The target was the bacterial ribonuclease P protein component.

Target sequence: MSEALKKTSRLLEKADYEHVFKKGLRHHGKYFLVIVCPNELETARVGVVVSRKVSPRAVVRNQIKRQIRESFRRKKNLLKGLDFVVVAKNAAAGIDRLTLRSSLESYWRKNSDNVY

Starting antibody Fv, numbered sequentially along the heavy (H:) and light (L:) chains: VH: EVQLQESGPSLVKPSQTLSLTCSVTGDDVEYFEWSWIRKFPGNKLEYMGYIESKEKPFYHPSLKSRISITRDTSKNQHYLQLSSVTTEDTATYYCANRTLQYWGEGTLVTVSA VL: DIVLTQSPATLSVTPGDSVSLSCRASQSVEKYLHWYQQKSHESPRLLIKYASMQESGIPSRFSGSGSGTDFTLSINSVETEDFGMYFCQQTYDKPLTFGGGTKLEIK

The two are predicted to dock like this:
């Protein structure tokens, strides 16, 4: 049994993704581009983008998506009021889980300093 | 870690084309949006425009007839060209990402006869 | 164009003082207002994003407030390294615009 990130913590609508892409501030990292934008909610939400350019294999893409959502789930209570879109870069393919997780945790930590 | 460095001439004559290069390390130029900003004497800042990976560049309306922002993925660089310069184009020019979290060191360009 | 008006133009203070810098937008920019610091001979540095969110690595003495048209950058207990220019910038609508700046200088 795998407990996925709740729908209330996901960006589900195309318009929400477009809003973050249009208005959000970008933070560039080795494995991920992270875009952040305030929302009008009491929760944090995350959208995940892992294209076929990162890997043609769905298993690999889904593993990366799971790592992003799981790391976010553990920190989301510290990120309330923010929408995120995480875009995987080509370098994210073939990198072990601990390295990907460490990269994501570093980013969440940086943004949690700004939550009141 | 993304780092940006401007390079190009420090002196340009009126009516010439100003050409500047931004060298990017720590990220691939083709993935993201990159911009140019200038600071005039008197501390006024102007967002000149940016280049997107999939879409046309956006240029400040006052510059649209004179400006070109391009990139070269093989050299990991992006470029500013500003044609028909006048002394009013004297400024410190910065390259940055589109949303201005990462800035180059800036380069002073003087337009003088 | 959305005009951002910063006041005062110059603010002279003694280290240890607490100060507030104002930025007023010509129309609502919601929370899409950011604050930058630029010291002599340096590039601008992002301090505050989205009116009130402190950028990572920025000292806690910097804080921001406001929404819509009225925004404030506060510096609690100014330190000697804080002197320089401060700019607000909006990302609500194109073209992206900056305020005219406030110079923070030693009294």
């Amino acid at each position: 049994m795998s407990e996925a990130l709740k729908k209330t913590s996901r960006l589900l609508e195309k318009a929400d993704y477009e809003h973050v892409f249009k208005k959000g501030l970008r933070h560039h990292g080795k494995y991920f581009l992270v875009i952040v934008c305030p929302n009008e909610l009491e929760t944090a939400r995350v959208g995940v983008v892992v294209s076929r350019k990162v890997s043609p294999r769905a298993v690999v893409r889904n593993q990366i998506k799971r790592q992003i959502r799981e790391s976010f789930r553990r920190k989301k209570n510290l990120l309330k009021g923010l929408d995120f879109v995480v875009v995987a870069k080509n370098a994210a393919a073939g990198i072990d889980r601990l390295t990907l997780r460490s990269s994501l945790e570093s980013y969440w930590r940086k943004n949690s300093d700004n939550v009141y | 870690e993304v780092q940006l460095q401007e390079s190009g001439p420090s002196l340009v004559k009126p009516s010439q084309t100003l050409s500047l290069t931004c060298s990017v390390t720590g990220d691939d130029v083709e993935y993201f949006e990159w911009s140019w900003i200038r600071k005039f004497p008197g501390n006024k800042l102007e967002y000149m425009g940016y280049i997107e990976s999939k879409e046309k560049p956006f240029y400040h309306p006052s510059l649209k007839s004179r400006i070109s922002i391009t990139r070269d993925t093989s050299k990991n660089q992006h470029y500013l060209q500003l044609s028909s310069v006048t002394t009013e184009d004297t400024a410190t020019y910065y390259c940055a990402n589109r949303t201005l979290q990462y800035w180059g060191e800036g380069t002073l360009v003087t337009v003088s006869a | 164009d959305i005009v951002l008006t910063q006041s005062p133009a110059t603010l002279s203070v003694t280290p240890g003082d607490s100060v507030s810098l104002s930025c007023r937008a010509s129309q609502s920019v919601e929370k899409y207002l950011h604050w930058y610091q630029q010291k002599s001979h340096e590039s601008p540095r992002l301090l505050i994003k989205y009116a009130s969110m402190q950028e990572s690595g920025i000292p806690s003495r910097f804080s921001g407030s406001g929404s819509g048209t009225d925004f404030t950058l506060s510096i609690n207990s100014v330190e000697t390294e804080d002197f320089g220019m401060y700019f607000c910038q909006q990302t609500y609508d194109k073209p992206l615009t900056f305020g005219g700046g406030t110079k923070l200088e030693i009294k």

Nothing was measured experimentally; all structures and binding effects are computational predictions.

The first mutant was L:Thr91Ala, in CDR-L3, where threonine grazed the target's Lys23. Swapped into the starting design, the substitution was predicted to boost binding. Alanine made the same faint contact, so the contacts did not explain the gain. This mutant became the baseline.

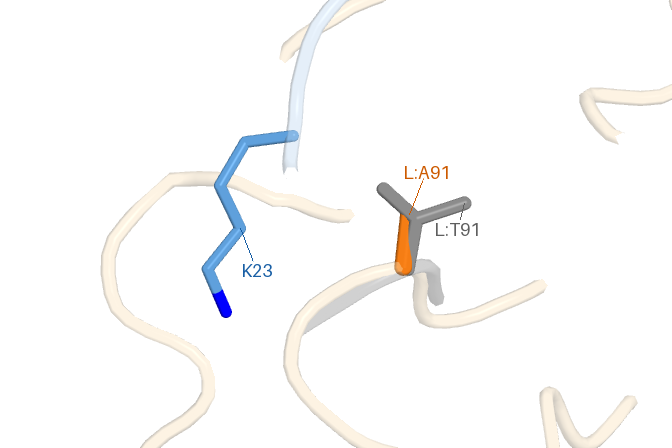
L:Thr91Ala beside target Lys23, with the old side chain gray, the new one orange and the target blue. Dashes in these pictures mark polar contacts in a single prediction; the text goes by what most predictions agree on, which may be fewer bonds.

H:Phe32Leu/L:Tyr50Ser changed two aromatics. H:Phe32 had rested against target His28, while L:Tyr50 had hydrogen-bonded to the target backbone at Lys23, Leu25 and Val36 and packed against Leu25, Cys37 and Pro38. The pair yielded a binder predicted to grip far less firmly than the baseline. No reliable pose emerged. Losing both rings probably removed important support, though their shares could not be separated.

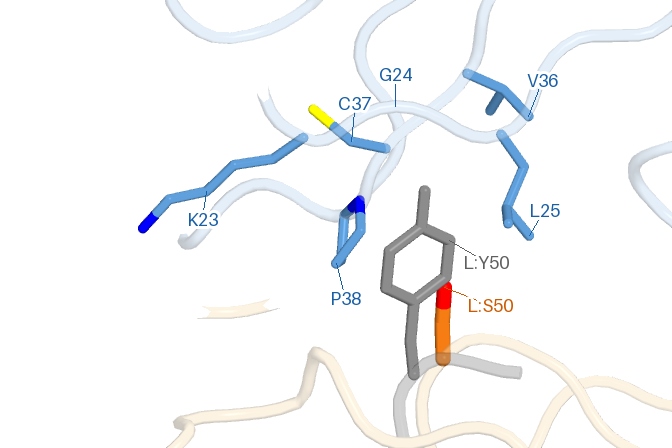
L:Tyr50Ser with target Lys23, Leu25, Val36, Cys37 and Pro38.

L:Lys94Leu replaced a CDR-L3 lysine with no lasting target contact. The predicted binding verdict was steady. Leucine also stayed clear of the target, and the loss of L:Tyr50's contact with Cys37 had no evident cost. The baseline was kept.

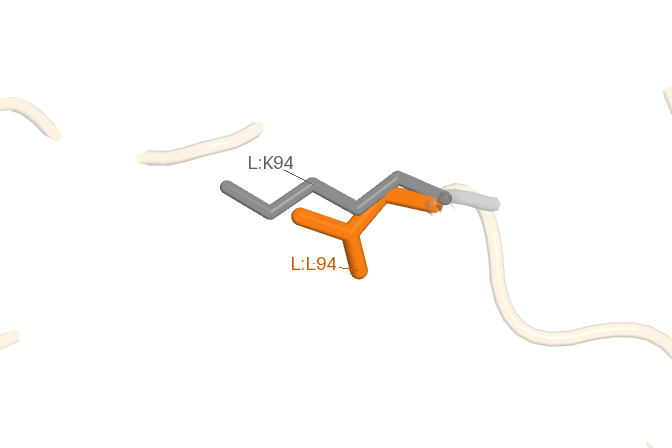
L:Lys94Leu, with no target residue near enough to draw.

L:His34Arg altered a CDR-L1 histidine that lay against target Leu25. Carrying it, the binder was expected to attach far less firmly. The complex could not be modelled with confidence; a long, charged side chain probably fitted poorly against this hydrophobic residue.

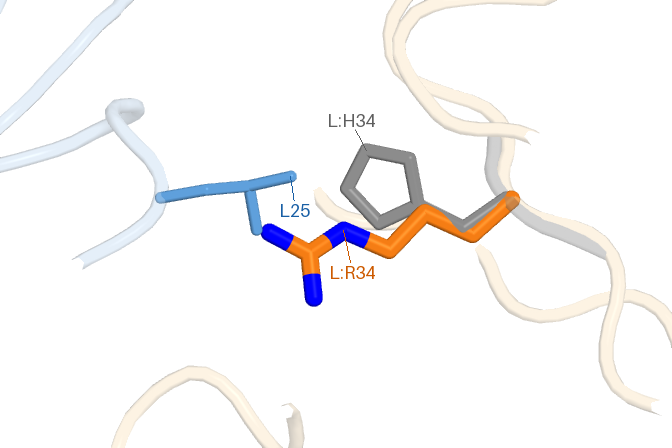
L:His34Arg laid onto the earlier pose, beside target Leu25.

L:Tyr50Met changed only the CDR-L2 tyrosine, with its backbone hydrogen bonds and its packing on target Leu25, Cys37 and Pro38. Against the target, it made for a worse predicted binder. Methionine kept the packing but lost the hydrogen bonds, suggesting that hydrophobic bulk alone was insufficient. Elsewhere, H:Asp28 gained contacts with target Gly29 and Lys30, but the H:Asp27–Lys89 salt bridge, H:Gln101's packing on Leu25 and H:Tyr102's bond to His28 disappeared.

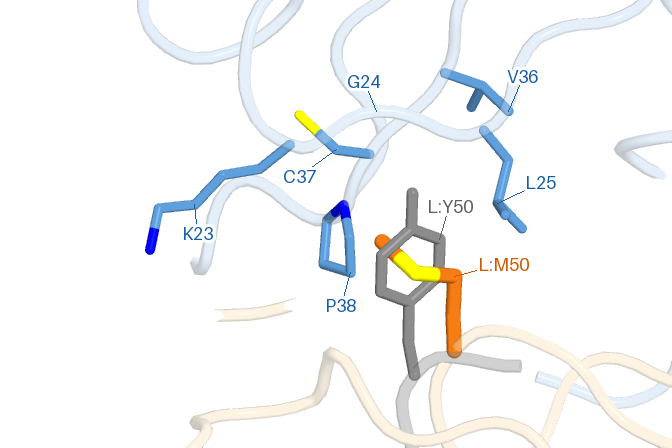
L:Tyr50Met with target Lys23, Leu25, Val36, Cys37 and Pro38.

H:Ser53Leu replaced a CDR-H2 serine that made no consistent target contact. Swapped into the baseline, it boosted predicted binding. Leucine made none either, and the only new feature, L:Glu30 approaching the like-charged target Glu40, did not explain the improvement. The substitution was carried forward.

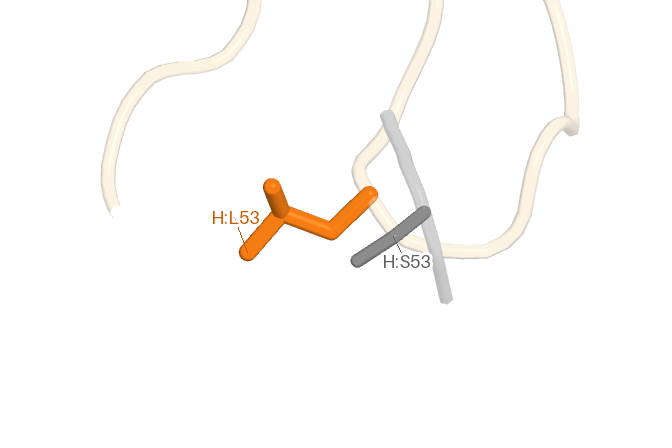
H:Ser53Leu, with the old binder laid onto the new pose and no target residue within drawing range.

In H:Tyr31Phe/H:Gln101Asp, the original tyrosine had packed against target Leu33 and Val87, and the glutamine had lain on Leu25 and hydrogen-bonded to the Arg26 backbone. The pair yielded a binder computed to grip less firmly. The pose moved, leaving H:Phe31 brushing His28 and Lys89, and H:Asp101 brushing His27. L:Glu55 gained a salt bridge to Lys110, but H:Arg98 and H:Tyr102 lost their hydrogen bonds to the target backbone. Either the missing hydroxyl or the shorter, charged aspartate could have been responsible.

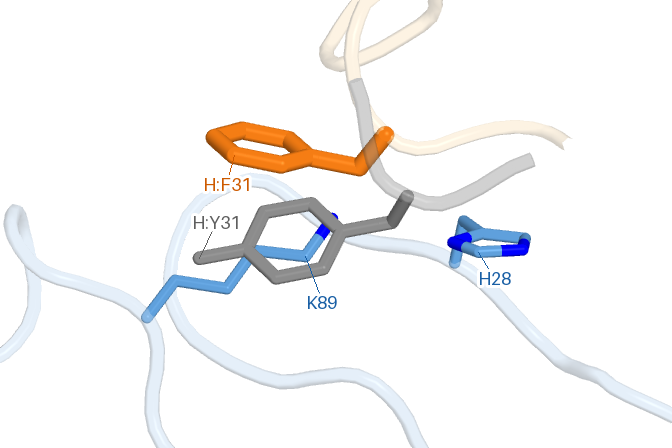
H:Tyr31Phe near target His28 and Lys89, with the old binder laid onto the new pose.

H:Phe58Lys replaced a CDR-H2 phenylalanine that had no regular contact with the target. The predicted binding verdict was much worse. Lysine did not engage the target either, while H:Arg98 lost its bond to the Lys22 backbone and L:Glu30 moved away from Glu40. The effect seemed indirect, perhaps from extra positive charge against a basic target.

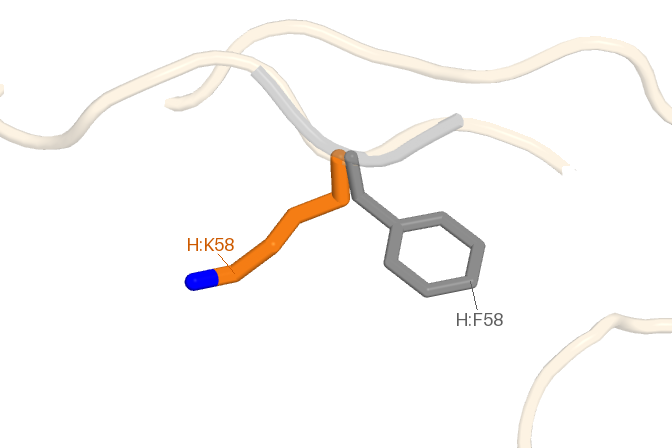
H:Phe58Lys, with the old binder laid onto the new pose and no target residue close enough to show.

L:Glu55Lys reversed the charge of a CDR-L2 residue lacking a stable target contact in the baseline. Carrying it, the binder was predicted to attach far less firmly. No dependable pose was found. The glutamate had reached target Lys110 in the earlier shifted pose, so repulsion was a plausible cause.

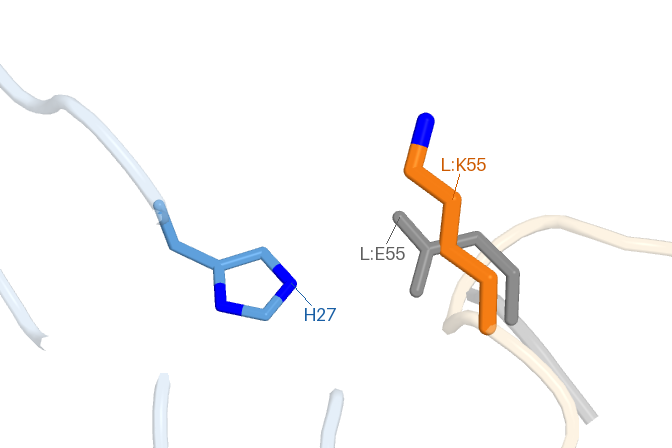
L:Glu55Lys laid onto the earlier pose, near target His27.

L:His34Lys revisited the histidine resting on target Leu25. It made for a far worse binder in the predictions. As with arginine, the binder could not be placed reliably, reinforcing the inference that a long cation did not suit this spot.

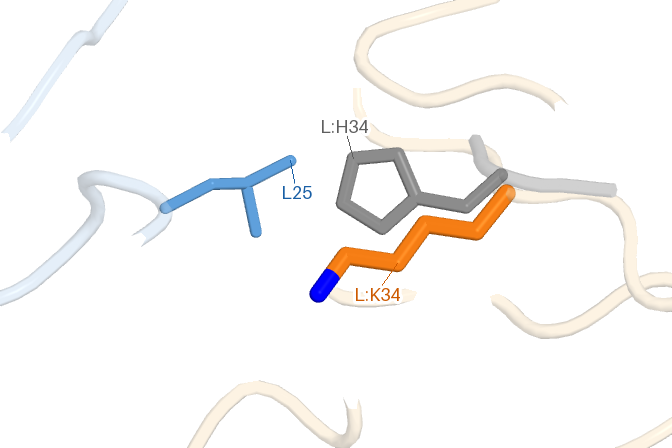
L:His34Lys laid onto the earlier pose, next to target Leu25.

H:Asp27Glu/L:Gln54Asn lengthened a CDR-H1 aspartate that only skimmed target His28 and Lys89, and shortened a CDR-L2 glutamine with no persistent contact. Swapped into the baseline, the pair impaired predicted binding. H:Glu27 formed a salt bridge with Lys89, the L:Asn54 backbone hydrogen-bonded to Asn114, and L:Glu30 left the vicinity of Glu40. These apparently favorable changes did not explain the decline, and neither substitution was tested alone.

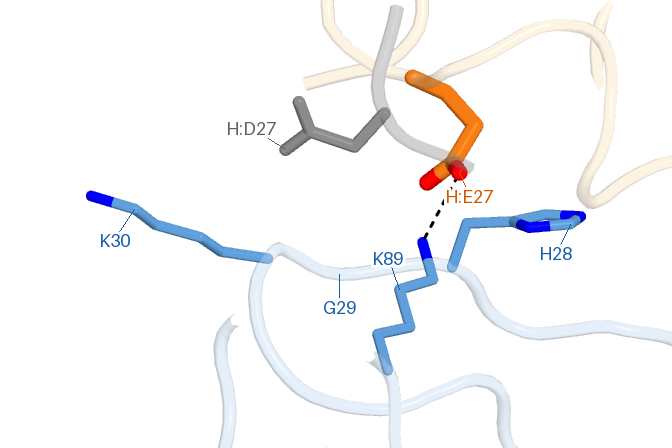
H:Asp27Glu with target His28, Gly29, Lys30 and Lys89.

H:Gln101Tyr replaced the CDR-H3 glutamine that packed on target Leu25 and bonded to the Arg26 backbone. It yielded a binder expected to grip much less firmly. No trustworthy pose resulted. Together with the aspartate mutant, this suggested that the site needed glutamine's particular size and hydrogen bonding.

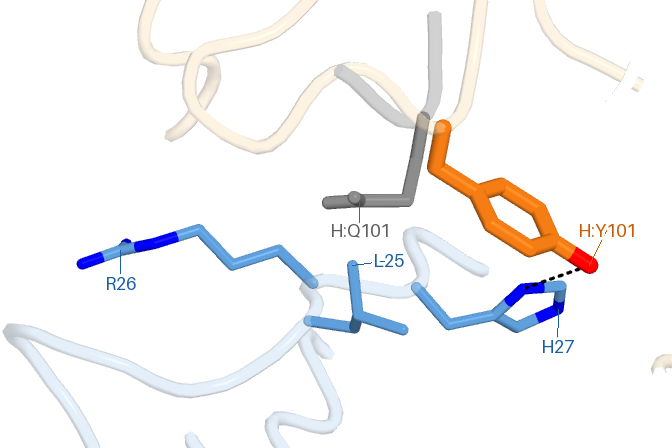
H:Gln101Tyr with target Leu25, Arg26 and His27.

H:Phe58Lys/H:Arg98Leu combined the earlier substitution of a noncontacting phenylalanine with one in CDR-H3. H:Arg98 had hydrogen-bonded to the target backbone at Phe21 and Lys22, but sat close to the like-charged Arg26. The predicted binding verdict was improved. H:Lys58 remained out of contact, and H:Leu98 only grazed Arg26. H:Thr99 gained a hydrogen bond to the Arg26 backbone, H:Asp27 gained one to His28, and H:Tyr31 packed against Asn90, while L:Tyr50 lost touch with Cys37.

Since H:Phe58Lys alone had fared badly, H:Arg98Leu probably drove the gain, with relief of repulsion outweighing the lost hydrogen bonds. It was not tested alone, however. Both substitutions entered the baseline.

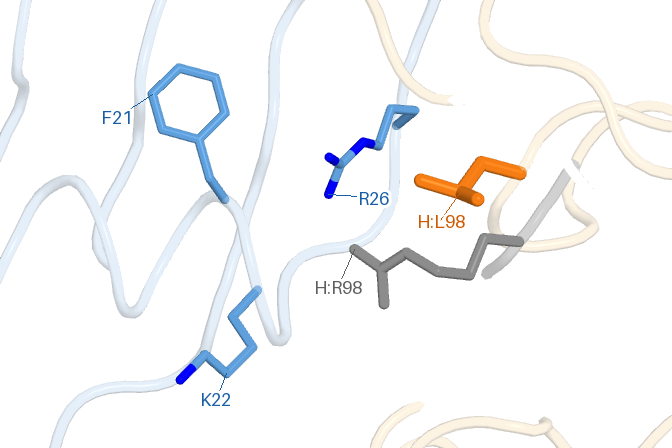
H:Arg98Leu with target Phe21, Lys22 and Arg26.

L:Tyr50Gln replaced the tyrosine that now bonded to the target backbone at Leu25 and Val36 and packed against Leu25 and Pro38. Carrying it, the binder was modelled as attaching far less firmly. Glutamine kept only the Pro38 contact, and H:Tyr31 came away from Val87. Methionine had preserved more packing and suffered less, suggesting that both the ring and the hydroxyl mattered.

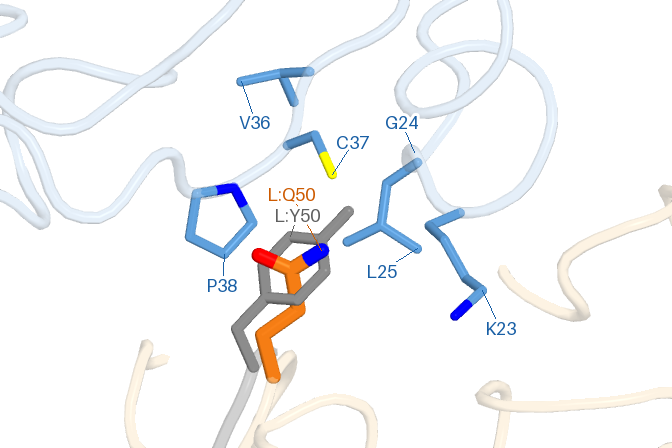
L:Tyr50Gln with target Leu25, Val36 and Pro38.

L:Lys31Met changed a CDR-L1 lysine that lay against target Pro38 and formed a salt bridge with Glu40. It made for an essentially unchanged binder in the predictions. Methionine packed against both residues, so the salt bridge appeared dispensable. The baseline retained lysine.

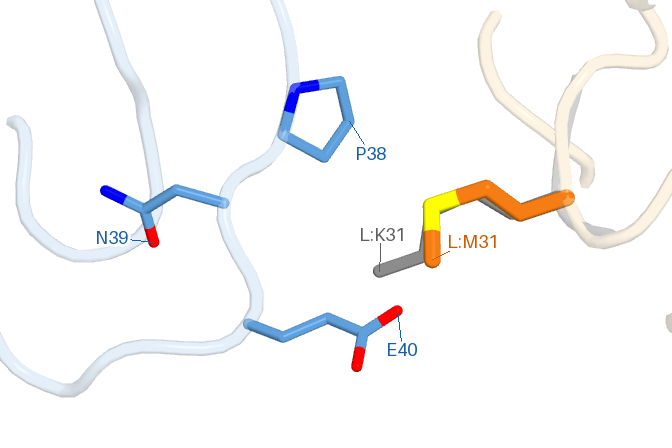
L:Lys31Met with target Pro38, Asn39 and Glu40.

H:Tyr102Phe removed the hydroxyl from a CDR-H3 tyrosine that packed against target His27 and His28 and hydrogen-bonded to the His28 backbone. Swapped into the baseline, it sharply impaired predicted binding. The pose became uncertain although the ring remained, pointing to the hydroxyl as an anchor.

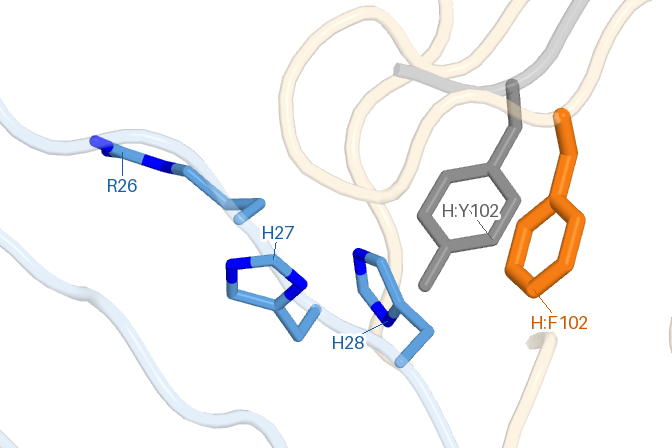
H:Tyr102Phe laid onto the earlier pose, with target Arg26, His27 and His28.

The best design carried L:Thr91Ala/H:Ser53Leu/H:Phe58Lys/H:Arg98Leu. Its predicted binding was far better than that of the starting design, and its interface was modelled with moderate confidence.

Final sequence: VH: EVQLQESGPSLVKPSQTLSLTCSVTGDDVEYFEWSWIRKFPGNKLEYMGYIELKEKPKYHPSLKSRISITRDTSKNQHYLQLSSVTTEDTATYYCANLTLQYWGEGTLVTVSA VL: DIVLTQSPATLSVTPGDSVSLSCRASQSVEKYLHWYQQKSHESPRLLIKYASMQESGIPSRFSGSGSGTDFTLSINSVETEDFGMYFCQQAYDKPLTFGGGTKLEIK

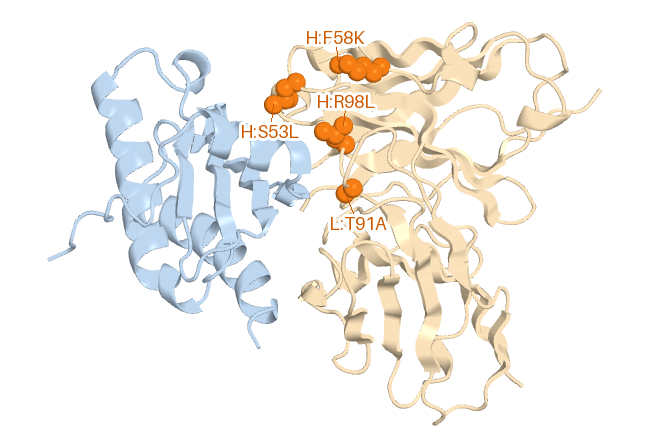
The whole final complex, with the target pale blue, the binder pale orange and the substituted side chains as orange spheres.

Overall, the predictions favored a binder that covered the target's Leu25–His28 strand and hydrogen-bonded to its backbone. This called for tyrosine at L:50 and H:102, glutamine at H:101 and histidine at L:34, with H:Thr99 also bonding to the strand. Around this core, H:Tyr31 and H:Phe32 supplied aromatic packing, while H:Asp27, H:Glu30 and H:Glu33 paired with target Lys89, Lys53 and Arg26, respectively, although their individual contributions were not isolated.

The predictions also favored alanine at L:91 and leucine at H:53, for unclear reasons, and apparently a neutral leucine at H:98, beside Arg26. L:31 tolerated methionine and L:94 leucine. They disfavored losing either anchoring tyrosine's hydroxyl, putting a bulky ring at H:101, and adding positive charge at L:34 or L:55, or at H:58 while H:Arg98 remained.